# Side-chain swaps in a minibinder against E. coli MutH

The target was the DNA mismatch repair protein MutH from Escherichia coli.

Target sequence: SQPRPLLSPPETEEQLLAQAQQLSGYTLGELAALVGLVTPENLKRDKGWIGVLLEIWLGASAGSKPEQDFAALGVELKTIPVDSLGRPLETTFVCVAPLTGNSGVTWETSHVRHKLKRVLWIPVEGERSIPLAQRRVGSPLLWSPNEEEDRQLREDWEELMDMIVLGQVERITARHGEYLQIRPKAANAKALTEAIGARGERILTLPRGFYLKKNFTSALLARHFLIQ

Starting binder sequence: MTLEEKVKLAFKVVKEKLLKDGKLNNIRYVYAFVVGPRKMTAKEKVDYLYDYAKKIGLTEEEIEEGIKRFAQ

Folding the sequences together gives this model.
Amino acid sequence: SQPRPLLSPPETEEQLLAQAQQLSGYTLGELAALVGLVTPENLKRDKGWIGVLLEIWLGASAGSKPEQDFAALGVELKTIPVDSLGRPLETTFVCVAPLTGNSGVTWETSHVRHKLKRVLWIPVEGERSIPLAQRRVGSPLLWSPNEEEDRQLREDWEELMDMIVLGQVERITARHGEYLQIRPKAANAKALTEAIGARGERILTLPRGFYLKKNFTSALLARHFLIQ
Amino acid sequence: MTLEEKVKLAFKVVKEKLLKDGKLNNIRYVYAFVVGPRKMTAKEKVDYLYDYAKKIGLTEEEIEEGIKRFAQ
């Protein structure tokens, strides 16, 4: 039978996962049509479109506030565009990287840990050769970091935050961090933000975000689907 | 054996072959877009898995033998 969107937020993780599982195998175009949306030709002018579509289907608020997508459950929704071998095609945005005001922040209180403590991952076909409307939604998974994942994410976060607070933000590269990285947010290239310079002075620099590296999402997909 | 059970067992046979070949990570696509999704029927999933198993070098007889072995 034809799936229907949830009209109110799911009350349990089981309800959320069951709804997400019901979408699996459908194309983005099919899901859009069923809720009266027109699929854009590409994502250049609408980078968040897939997320908004899936939020509608799963009963999350469109254009979510800074809280989690499913705040009552403590769950974040994240998509993973993948190629024909299931390899992630992109890093995954986690949250803005605060460049100032970090006194007293620990891993335990960090936005990164908060955003990653419980995630609904949805793989989506992402090869450019597949028109957006024809890309399929894959089988979802609910995930939280295991002990090793949490340990490494903590180590990465601590390394990166040390660089920020010591005035080294502009020296951060993709080589820093095993699973977690900081990158400039390309969409905000026109707006500079305050950071700590090398001598402790105020500088202006591009906003940064925390991203999960492709090797992290690649491994979690492989591990999760292997046990099925 | 139901078709749903056969999907699970055929998937195990595919996983075993991919492991032997050092290509187990290809399981990500197969599960995410074929085995796991609700839209595809169990018959369609079995047909896909047999075709896929043949593409990676198994005979139909080897697939059937693997299914029986995992069913025990």

All structures were predicted, and the outcomes were computed from their interfaces rather than measured.

## Variant 1: p.Pro37Ser

The binder swap p.Pro37Ser left predicted binding about the same. The loop proline had rested against target Ser24, whereas serine only grazed Ser24, Gly25 and Ser139. The backbone of binder Gly36 gained a hydrogen bond to target Ser24, but binder Lys15 lost its bonds to the backbone of target Leu226 and Gln228. Gains and losses may have cancelled, and the starting design remained the incumbent, the best so far.

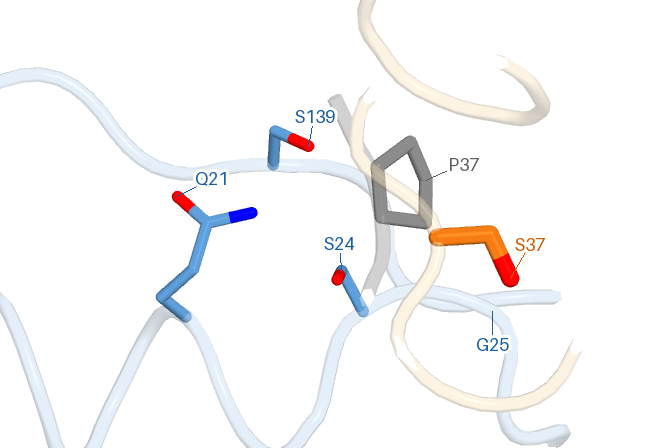
p.Pro37Ser, with the old side chain in gray, the new one in orange and target Gln21, Ser24, Gly25 and Ser139 in blue. Each close-up shows one of several predicted models, with close polar atoms joined by dashes; the discussion ignores those that don't recur across predictions.

## Variant 2: p.Pro37Tyr

At the same position, p.Pro37Tyr was predicted to destabilize the complex severely. Proline had fitted against target Ser24, but with tyrosine the binder could not be placed reliably. A large aromatic ring may be hard to accommodate where the binder and target loops meet. The swap was dropped.

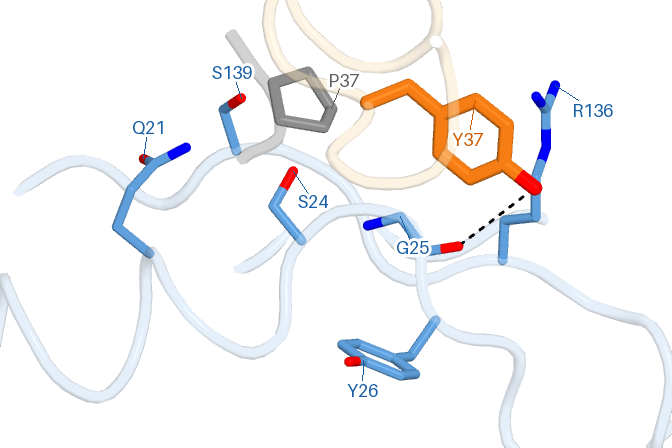
p.Pro37Tyr, shown with target Gln21, Ser24, Gly25, Tyr26, Arg136 and Ser139.

## Variant 3: p.Tyr29Arg

The p.Tyr29Arg variant ranked far worse than the incumbent. From the binder's second helix, Tyr29 had lain against target Ser84 and Leu85 and hydrogen-bonded to Glu125 and Arg136. The arginine variant had no trustworthy pose. Arginine might in principle pair with target Glu125, but losing the ring and bringing a positive charge toward Arg136 could both have hurt.

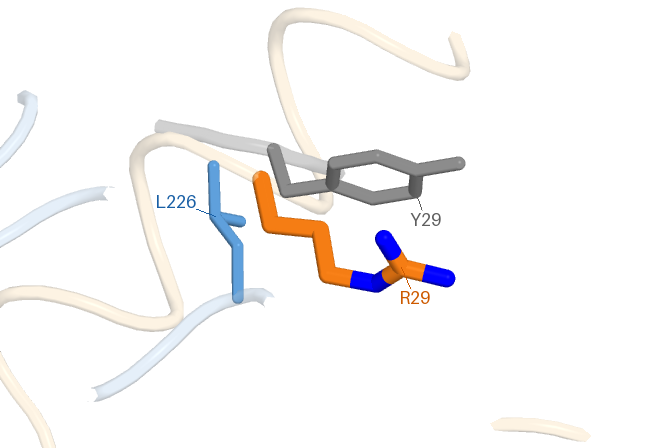
p.Tyr29Arg, with the old binder laid onto the new pose and target Leu226 drawn.

## Variant 4: p.Lys39Asn

With p.Lys39Asn, the design was much less likely to bind, by the model. Lys39, in the binder's loop, had made a backbone-to-backbone hydrogen bond with target Ser24 and leaned on Gly25 and Tyr26. The new arrangement was too uncertain to interpret. Asparagine offers the same backbone groups, so lysine's reach or charge probably mattered.

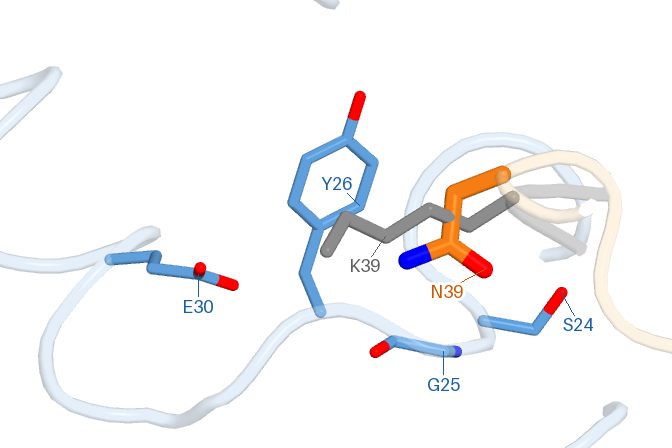
p.Lys39Asn, shown with target Ser24, Gly25, Tyr26 and Glu30.

## Variant 5: p.Phe33Ser

The swap p.Phe33Ser was expected to reduce affinity sharply. Phe33, on the binder's second helix, had nestled among target Val82, Pro123, Val124, Glu125, Arg136, Val137 and Gly138. No dependable binding mode emerged with serine, whose small polar side chain presumably could not fill that pocket. Phenylalanine stayed.

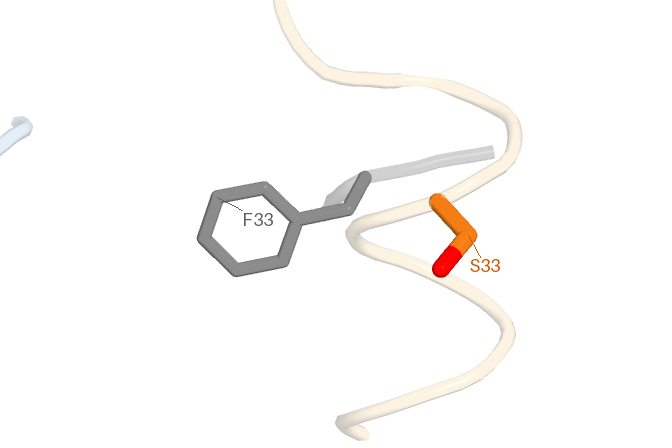
p.Phe33Ser, with the old binder laid onto the new pose and no target residue near enough to draw.

## Variant 6: p.Gly36Tyr

Predicted binding was essentially unchanged by p.Gly36Tyr. At the end of the binder's second helix, tyrosine kept glycine's backbone hydrogen bond to target Gln21 and added packing against Gln21 and Ser139. Binder Asn25 and Asn26 also engaged target Leu85, while binder Lys15 lost its bonds to target Leu226 and Gln228. There seemed to be room for a ring but no net benefit, so glycine was retained.

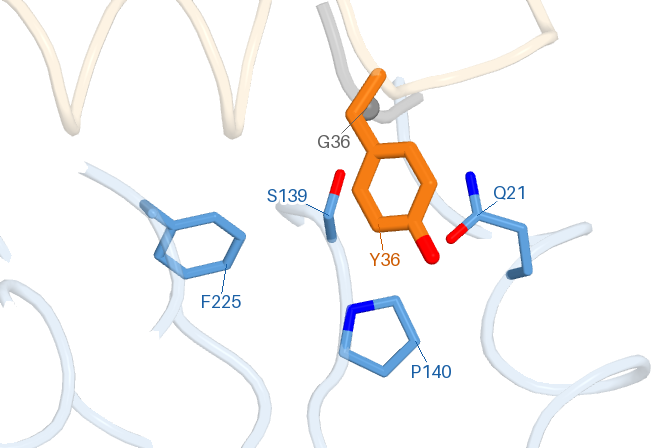
p.Gly36Tyr, shown with target Gln21, Ser139, Pro140 and Phe225.

## Variant 7: p.Asn26Asp

The swap p.Asn26Asp was predicted to strengthen binding. Both residues, early in the binder's second helix, only brushed target Leu85, so the contacts did not explain the gain. Aspartate often suits the first turn of a helix, and its charge might complement nearby target Arg87, but both ideas are conjecture. This variant became the incumbent, and Asp26 was carried forward.

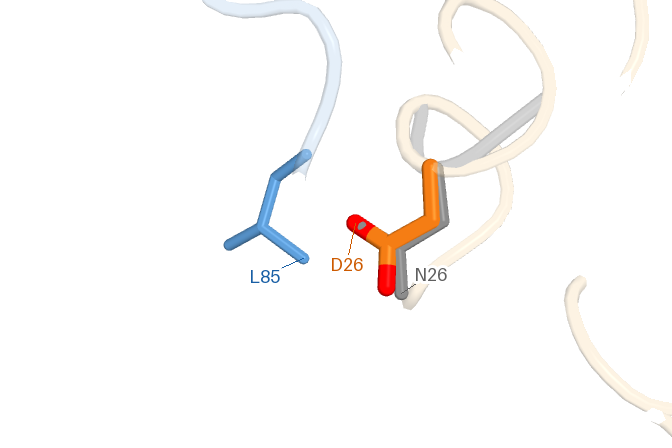
p.Asn26Asp, shown with target Leu85.

## Variant 8: p.Arg28Trp

Against the new incumbent, p.Arg28Trp ranked worse. Arg28, on the binder's second helix, had stretched along target Gly86, Arg87, Leu221 and Ala222 and hydrogen-bonded to Ser218. Tryptophan instead settled on a hydrophobic patch of target Pro123, Leu141, Leu221 and Phe225. That looked chemically reasonable, but binder Tyr29 lost its hydrogen bonds to target Glu125 and Arg136. The bulky indole may have found its place at its neighbor's expense.

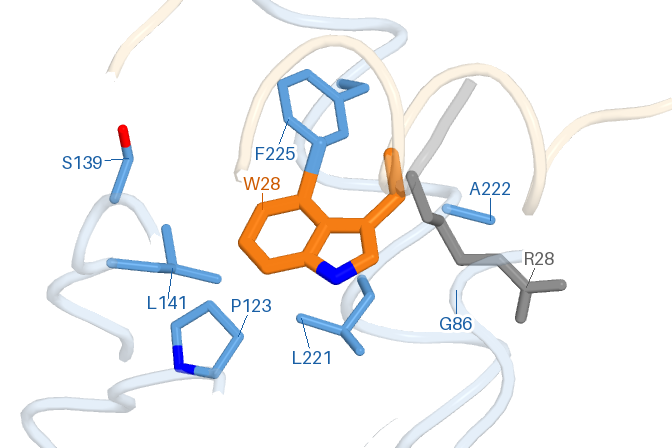
p.Arg28Trp, shown with target residues including Pro123, Leu141, Leu221 and Phe225.

## Variant 9: p.Tyr29Asn

A large loss of affinity was expected from p.Tyr29Asn. Tyrosine had combined packing on target Ser84 and Leu85 with hydrogen bonds to Glu125 and Arg136, and the replacement left the binder's position unresolved. Asparagine can form hydrogen bonds but is much shorter. Together with the arginine result, this suggested that the site favors a ring with a polar tip.

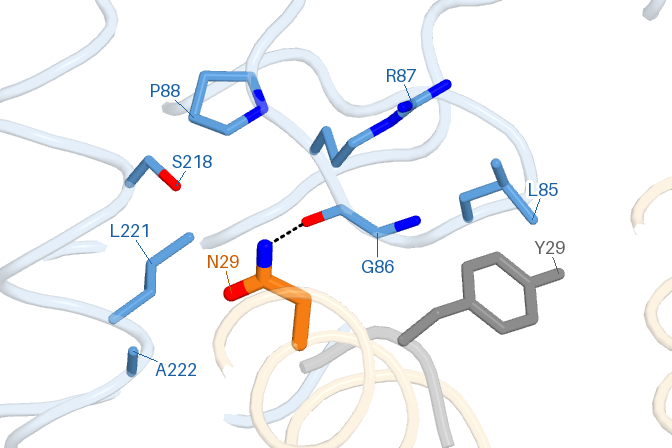
p.Tyr29Asn, shown with target residues including Leu85, Gly86, Arg87 and Ser218.

## Variant 10: p.Ala32Gln

The p.Ala32Gln swap was predicted to weaken binding greatly. On the binder's second helix, Ala32 had sat against target Phe225 with its backbone bonded to that of Ser139. Glutamine kept these contacts, reached target Pro123 and hydrogen-bonded to the Gly86 backbone. However, backbone bonds from binder Phe33 to target Arg136 and from binder Lys39 to target Ser24 disappeared. The longer side chain probably disturbed the seating of the helix at a point of close approach.

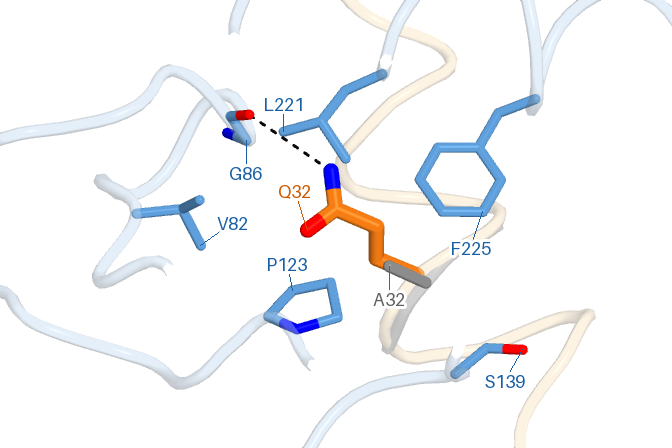
p.Ala32Gln, shown with target Val82, Gly86, Pro123, Ser139, Leu221 and Phe225.

## Variant 11: p.Phe33Asn

By the model, p.Phe33Asn made binding far less likely. In the incumbent, Phe33 filled the pocket around target Val82, Pro123 and Val137, and its backbone bonded to target Arg136. Asparagine yielded no credible pose. As with serine, a short polar group seemed a poor substitute for a broad nonpolar ring.

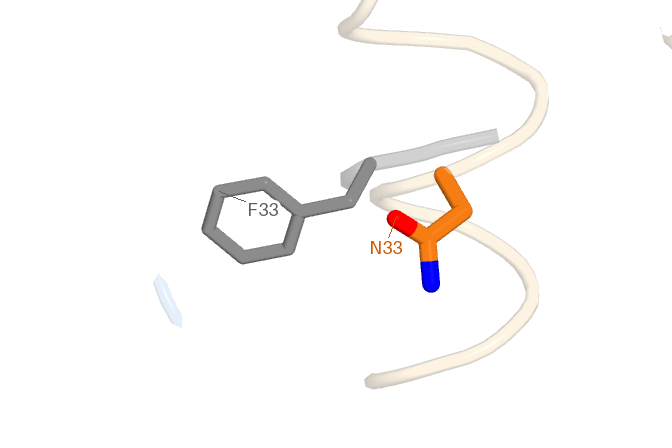
p.Phe33Asn, with the old binder superimposed on the new pose and no target residue within drawing range.

## Variant 12: p.Lys39Glu

The charge reversal p.Lys39Glu was predicted to destabilize the complex heavily. In this incumbent, binder Lys39 formed a salt bridge with target Glu30, in addition to its contacts with Ser24, Gly25 and Tyr26. Glutamate would set like charges opposite each other. Repulsion was therefore a plausible cause, although the new pose was too uncertain to confirm it.

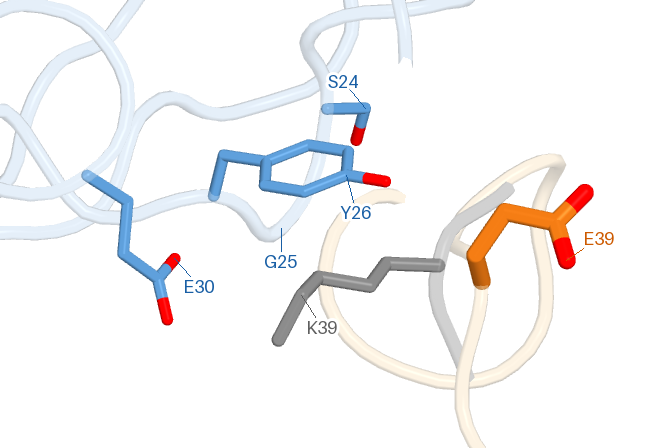
p.Lys39Glu, shown with target Ser24, Gly25, Tyr26 and Glu30.

## Variant 13: p.Gly36Asn

The swap p.Gly36Asn was expected to reduce affinity. The incumbent's Gly36 only skimmed target Ser24 and Ser139, whereas asparagine hydrogen-bonded to target Gln21 and Ser139. In the adjoining binder loop, though, Arg38 and Lys39 lost their backbone bonds to target Ser24, and Arg38 came away from target Gln21. Since tyrosine had been tolerated earlier, size alone was an unlikely cause. The new polar contacts may instead have drawn the loop out of position.

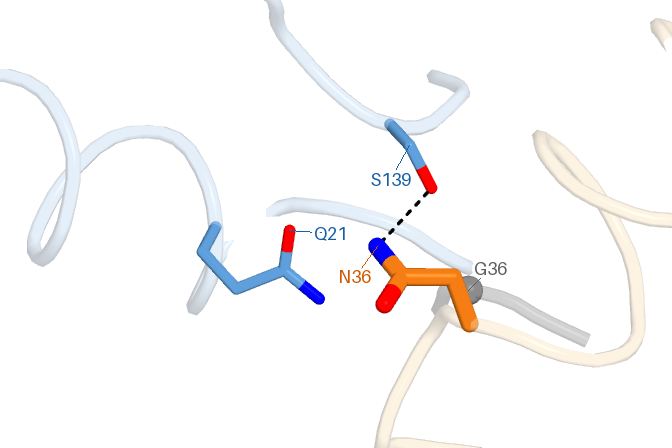
p.Gly36Asn, shown with target Gln21 and Ser139.

## Variant 14: p.Tyr31Asn

With p.Tyr31Asn, the design ranked far worse. Tyr31, on the binder's second helix, had lain against target Phe225 and Gln228 and hydrogen-bonded to the latter. The asparagine variant could not be positioned with any certainty. Its short amide probably could neither replace the aromatic contact nor span the distance to that glutamine.

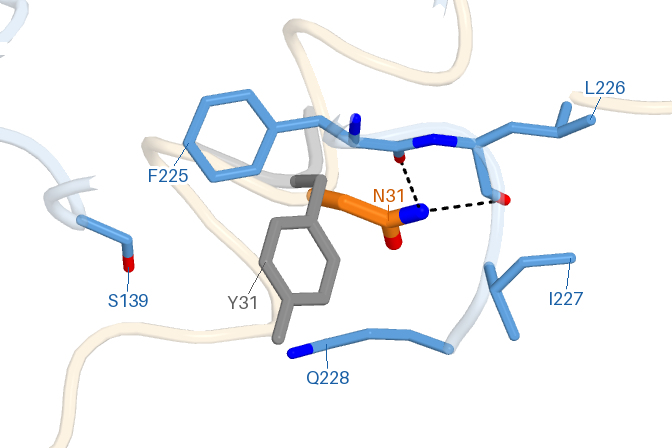
p.Tyr31Asn, shown with target Ser139, Phe225, Leu226, Ile227 and Gln228.

## Variant 15: p.Pro37Asn

Weaker binding was predicted for p.Pro37Asn. Proline's packing against target Ser24 gave way to glancing contacts with Ser24, Gly25, Arg136 and Ser139. Binder Gly36 gained a backbone bond to target Ser24, but binder Lys39 lost its own, and binder Phe33 lost its backbone bond to target Arg136. Asparagine may already have been too large for this turn, a milder case of what was seen with tyrosine.

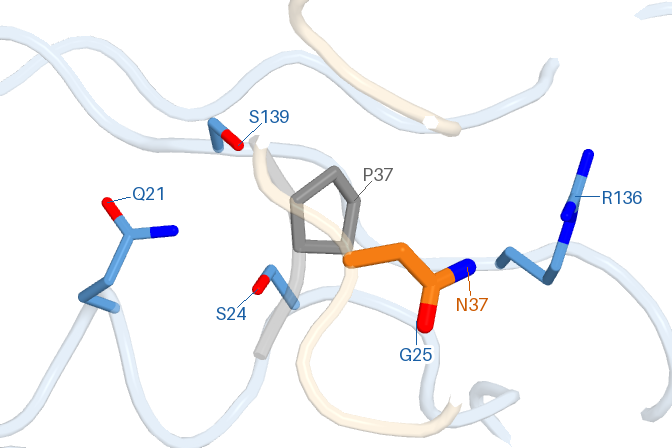
p.Pro37Asn, shown with target Gln21, Ser24, Gly25, Arg136 and Ser139.

## Variant 16: p.Phe33Met

The p.Phe33Met variant was much less likely to bind, according to the model. Phenylalanine had occupied the pocket lined by target Val82, Pro123 to Glu125 and Arg136 to Gly138, and methionine gave no reliable pose. Hydrophobicity alone thus seemed insufficient, and the pocket probably favors the flat, rigid shape of the ring.

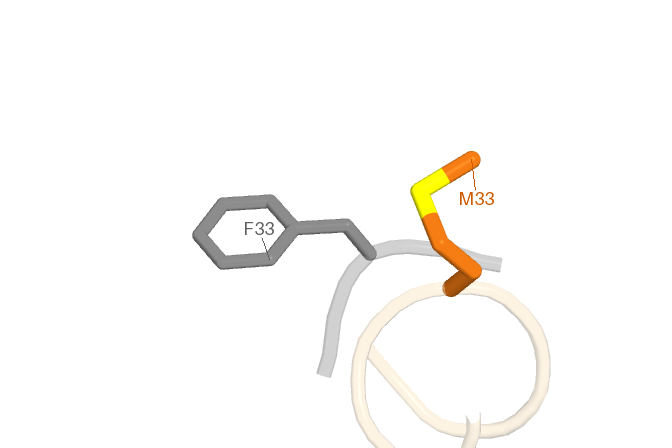
p.Phe33Met, with the old binder overlaid on the new pose and no target residue close enough to show.

## Variant 17: p.Lys39Leu

A steep drop in affinity was expected with p.Lys39Leu. Leucine preserved the packing against target Gly25 and Tyr26 but lost the salt bridge to Glu30 and the backbone bond with Ser24. Farther away, binder Arg28 moved close to the like-charged target Arg87. Alongside the asparagine and glutamate results, this pointed to a need for both length and positive charge at binder position 39.

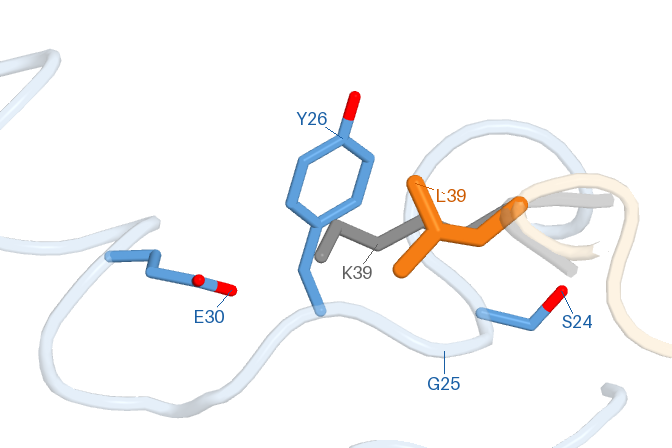
p.Lys39Leu, shown with target Ser24, Gly25, Tyr26 and Glu30.

## Variant 18: p.Arg28Ala

The swap p.Arg28Ala was predicted to stabilize the complex. Alanine gave up arginine's hydrogen bonds to target Ser218 and its contact with Arg87, and tucked against Leu221 and Phe225. Binder Asn25 gained a bond to the target Gly86 backbone, and binder Leu19 replaced Leu24 against target Leu226, although binder Tyr31 lost its hydrogen bond to target Gln228.

A methyl group may suit this hydrophobic patch because it avoids both tryptophan's bulk and a positive charge beside target Arg87. The incumbent now carried p.Asn26Asp/p.Arg28Ala.

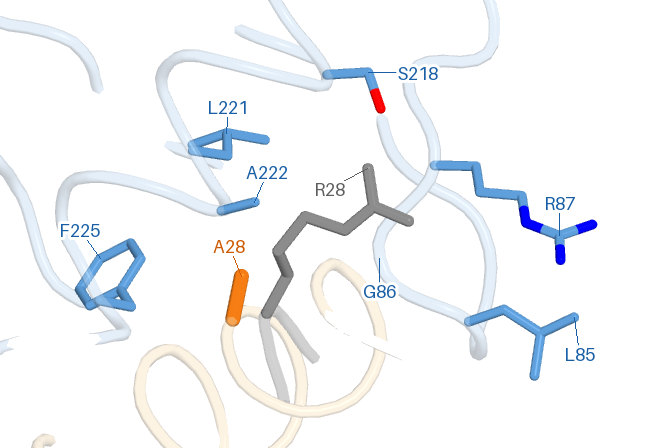
p.Arg28Ala, shown with target residues including Gly86, Arg87, Ser218, Leu221 and Phe225.

## Variant 19: p.Pro37Ser

On this background, p.Pro37Ser was expected to enhance affinity. Proline had pressed against target Ser24 and Gly25, which serine touched only lightly. The gains were next door: binder Gly36 and Arg38 made new backbone hydrogen bonds with target Ser24, and Arg38 reached target Gln22. Binder Phe33 lost its backbone bond to target Arg136.

A small residue free of proline's ring constraint may have let the loop settle more closely. The same swap had been neutral in the starting design, so its value apparently depended on one or both of the intervening changes. It was kept.

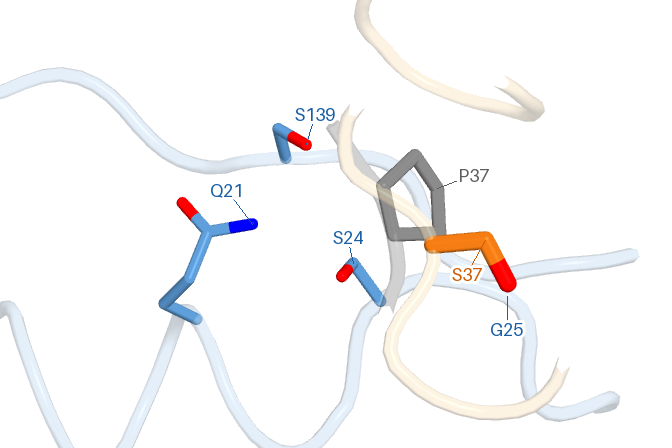
p.Pro37Ser, shown with target Gln21, Ser24, Gly25 and Ser139.

## The best design: p.Asn26Asp/p.Arg28Ala/p.Pro37Ser

The last incumbent was the best overall. It ranked far better than the start, and its interface was predicted with confidence.

Final binder sequence: MTLEEKVKLAFKVVKEKLLKDGKLNDIAYVYAFVVGSRKMTAKEKVDYLYDYAKKIGLTEEEIEEGIKRFAQ

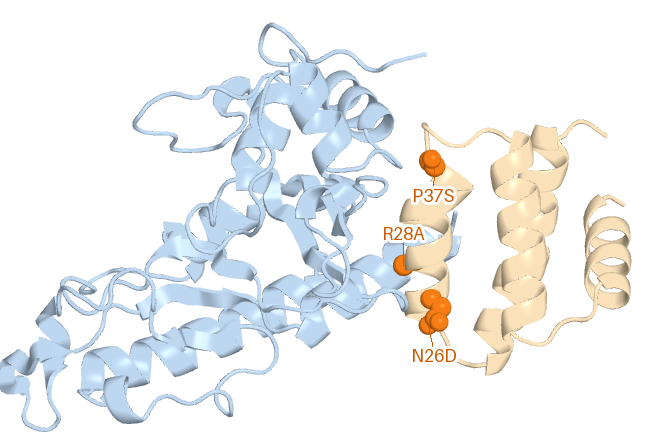
The whole final complex, with the target in pale blue, the binder in pale orange and the changed side chains Asp26, Ala28 and Ser37 as orange spheres.

## What MutH wants from a binder

The predictions favored a helix anchored by aromatic residues. Binder Phe33 filled the pocket around target Val82 and Pro123, binder Tyr29 reached target Glu125 and Arg136, and binder Tyr31 lay against target Phe225 and Gln228. Every replacement tried at these positions ranked far worse, even methionine for phenylalanine, though other aromatics were not tested.

Between those anchors, the model preferred alanine at binder positions 28 and 32, facing target Phe225. It also preferred aspartate to asparagine at binder position 26, for reasons that remained unclear. In the binder's loop it favored Lys39 opposite target Glu30 and, once the helix swaps were present, a small serine at 37, with the neighboring backbone bonded to target Ser24. Glycine sufficed at binder position 36, where tyrosine was neutral and asparagine ranked worse.

The predictions argued against removing the anchor rings, adding bulk at 28, 32 or 37, and neutralizing or reversing the charge at 39. They also disfavored several swaps that gained contacts of their own while other binder residues lost hydrogen bonds, so each swap is best judged across the whole interface.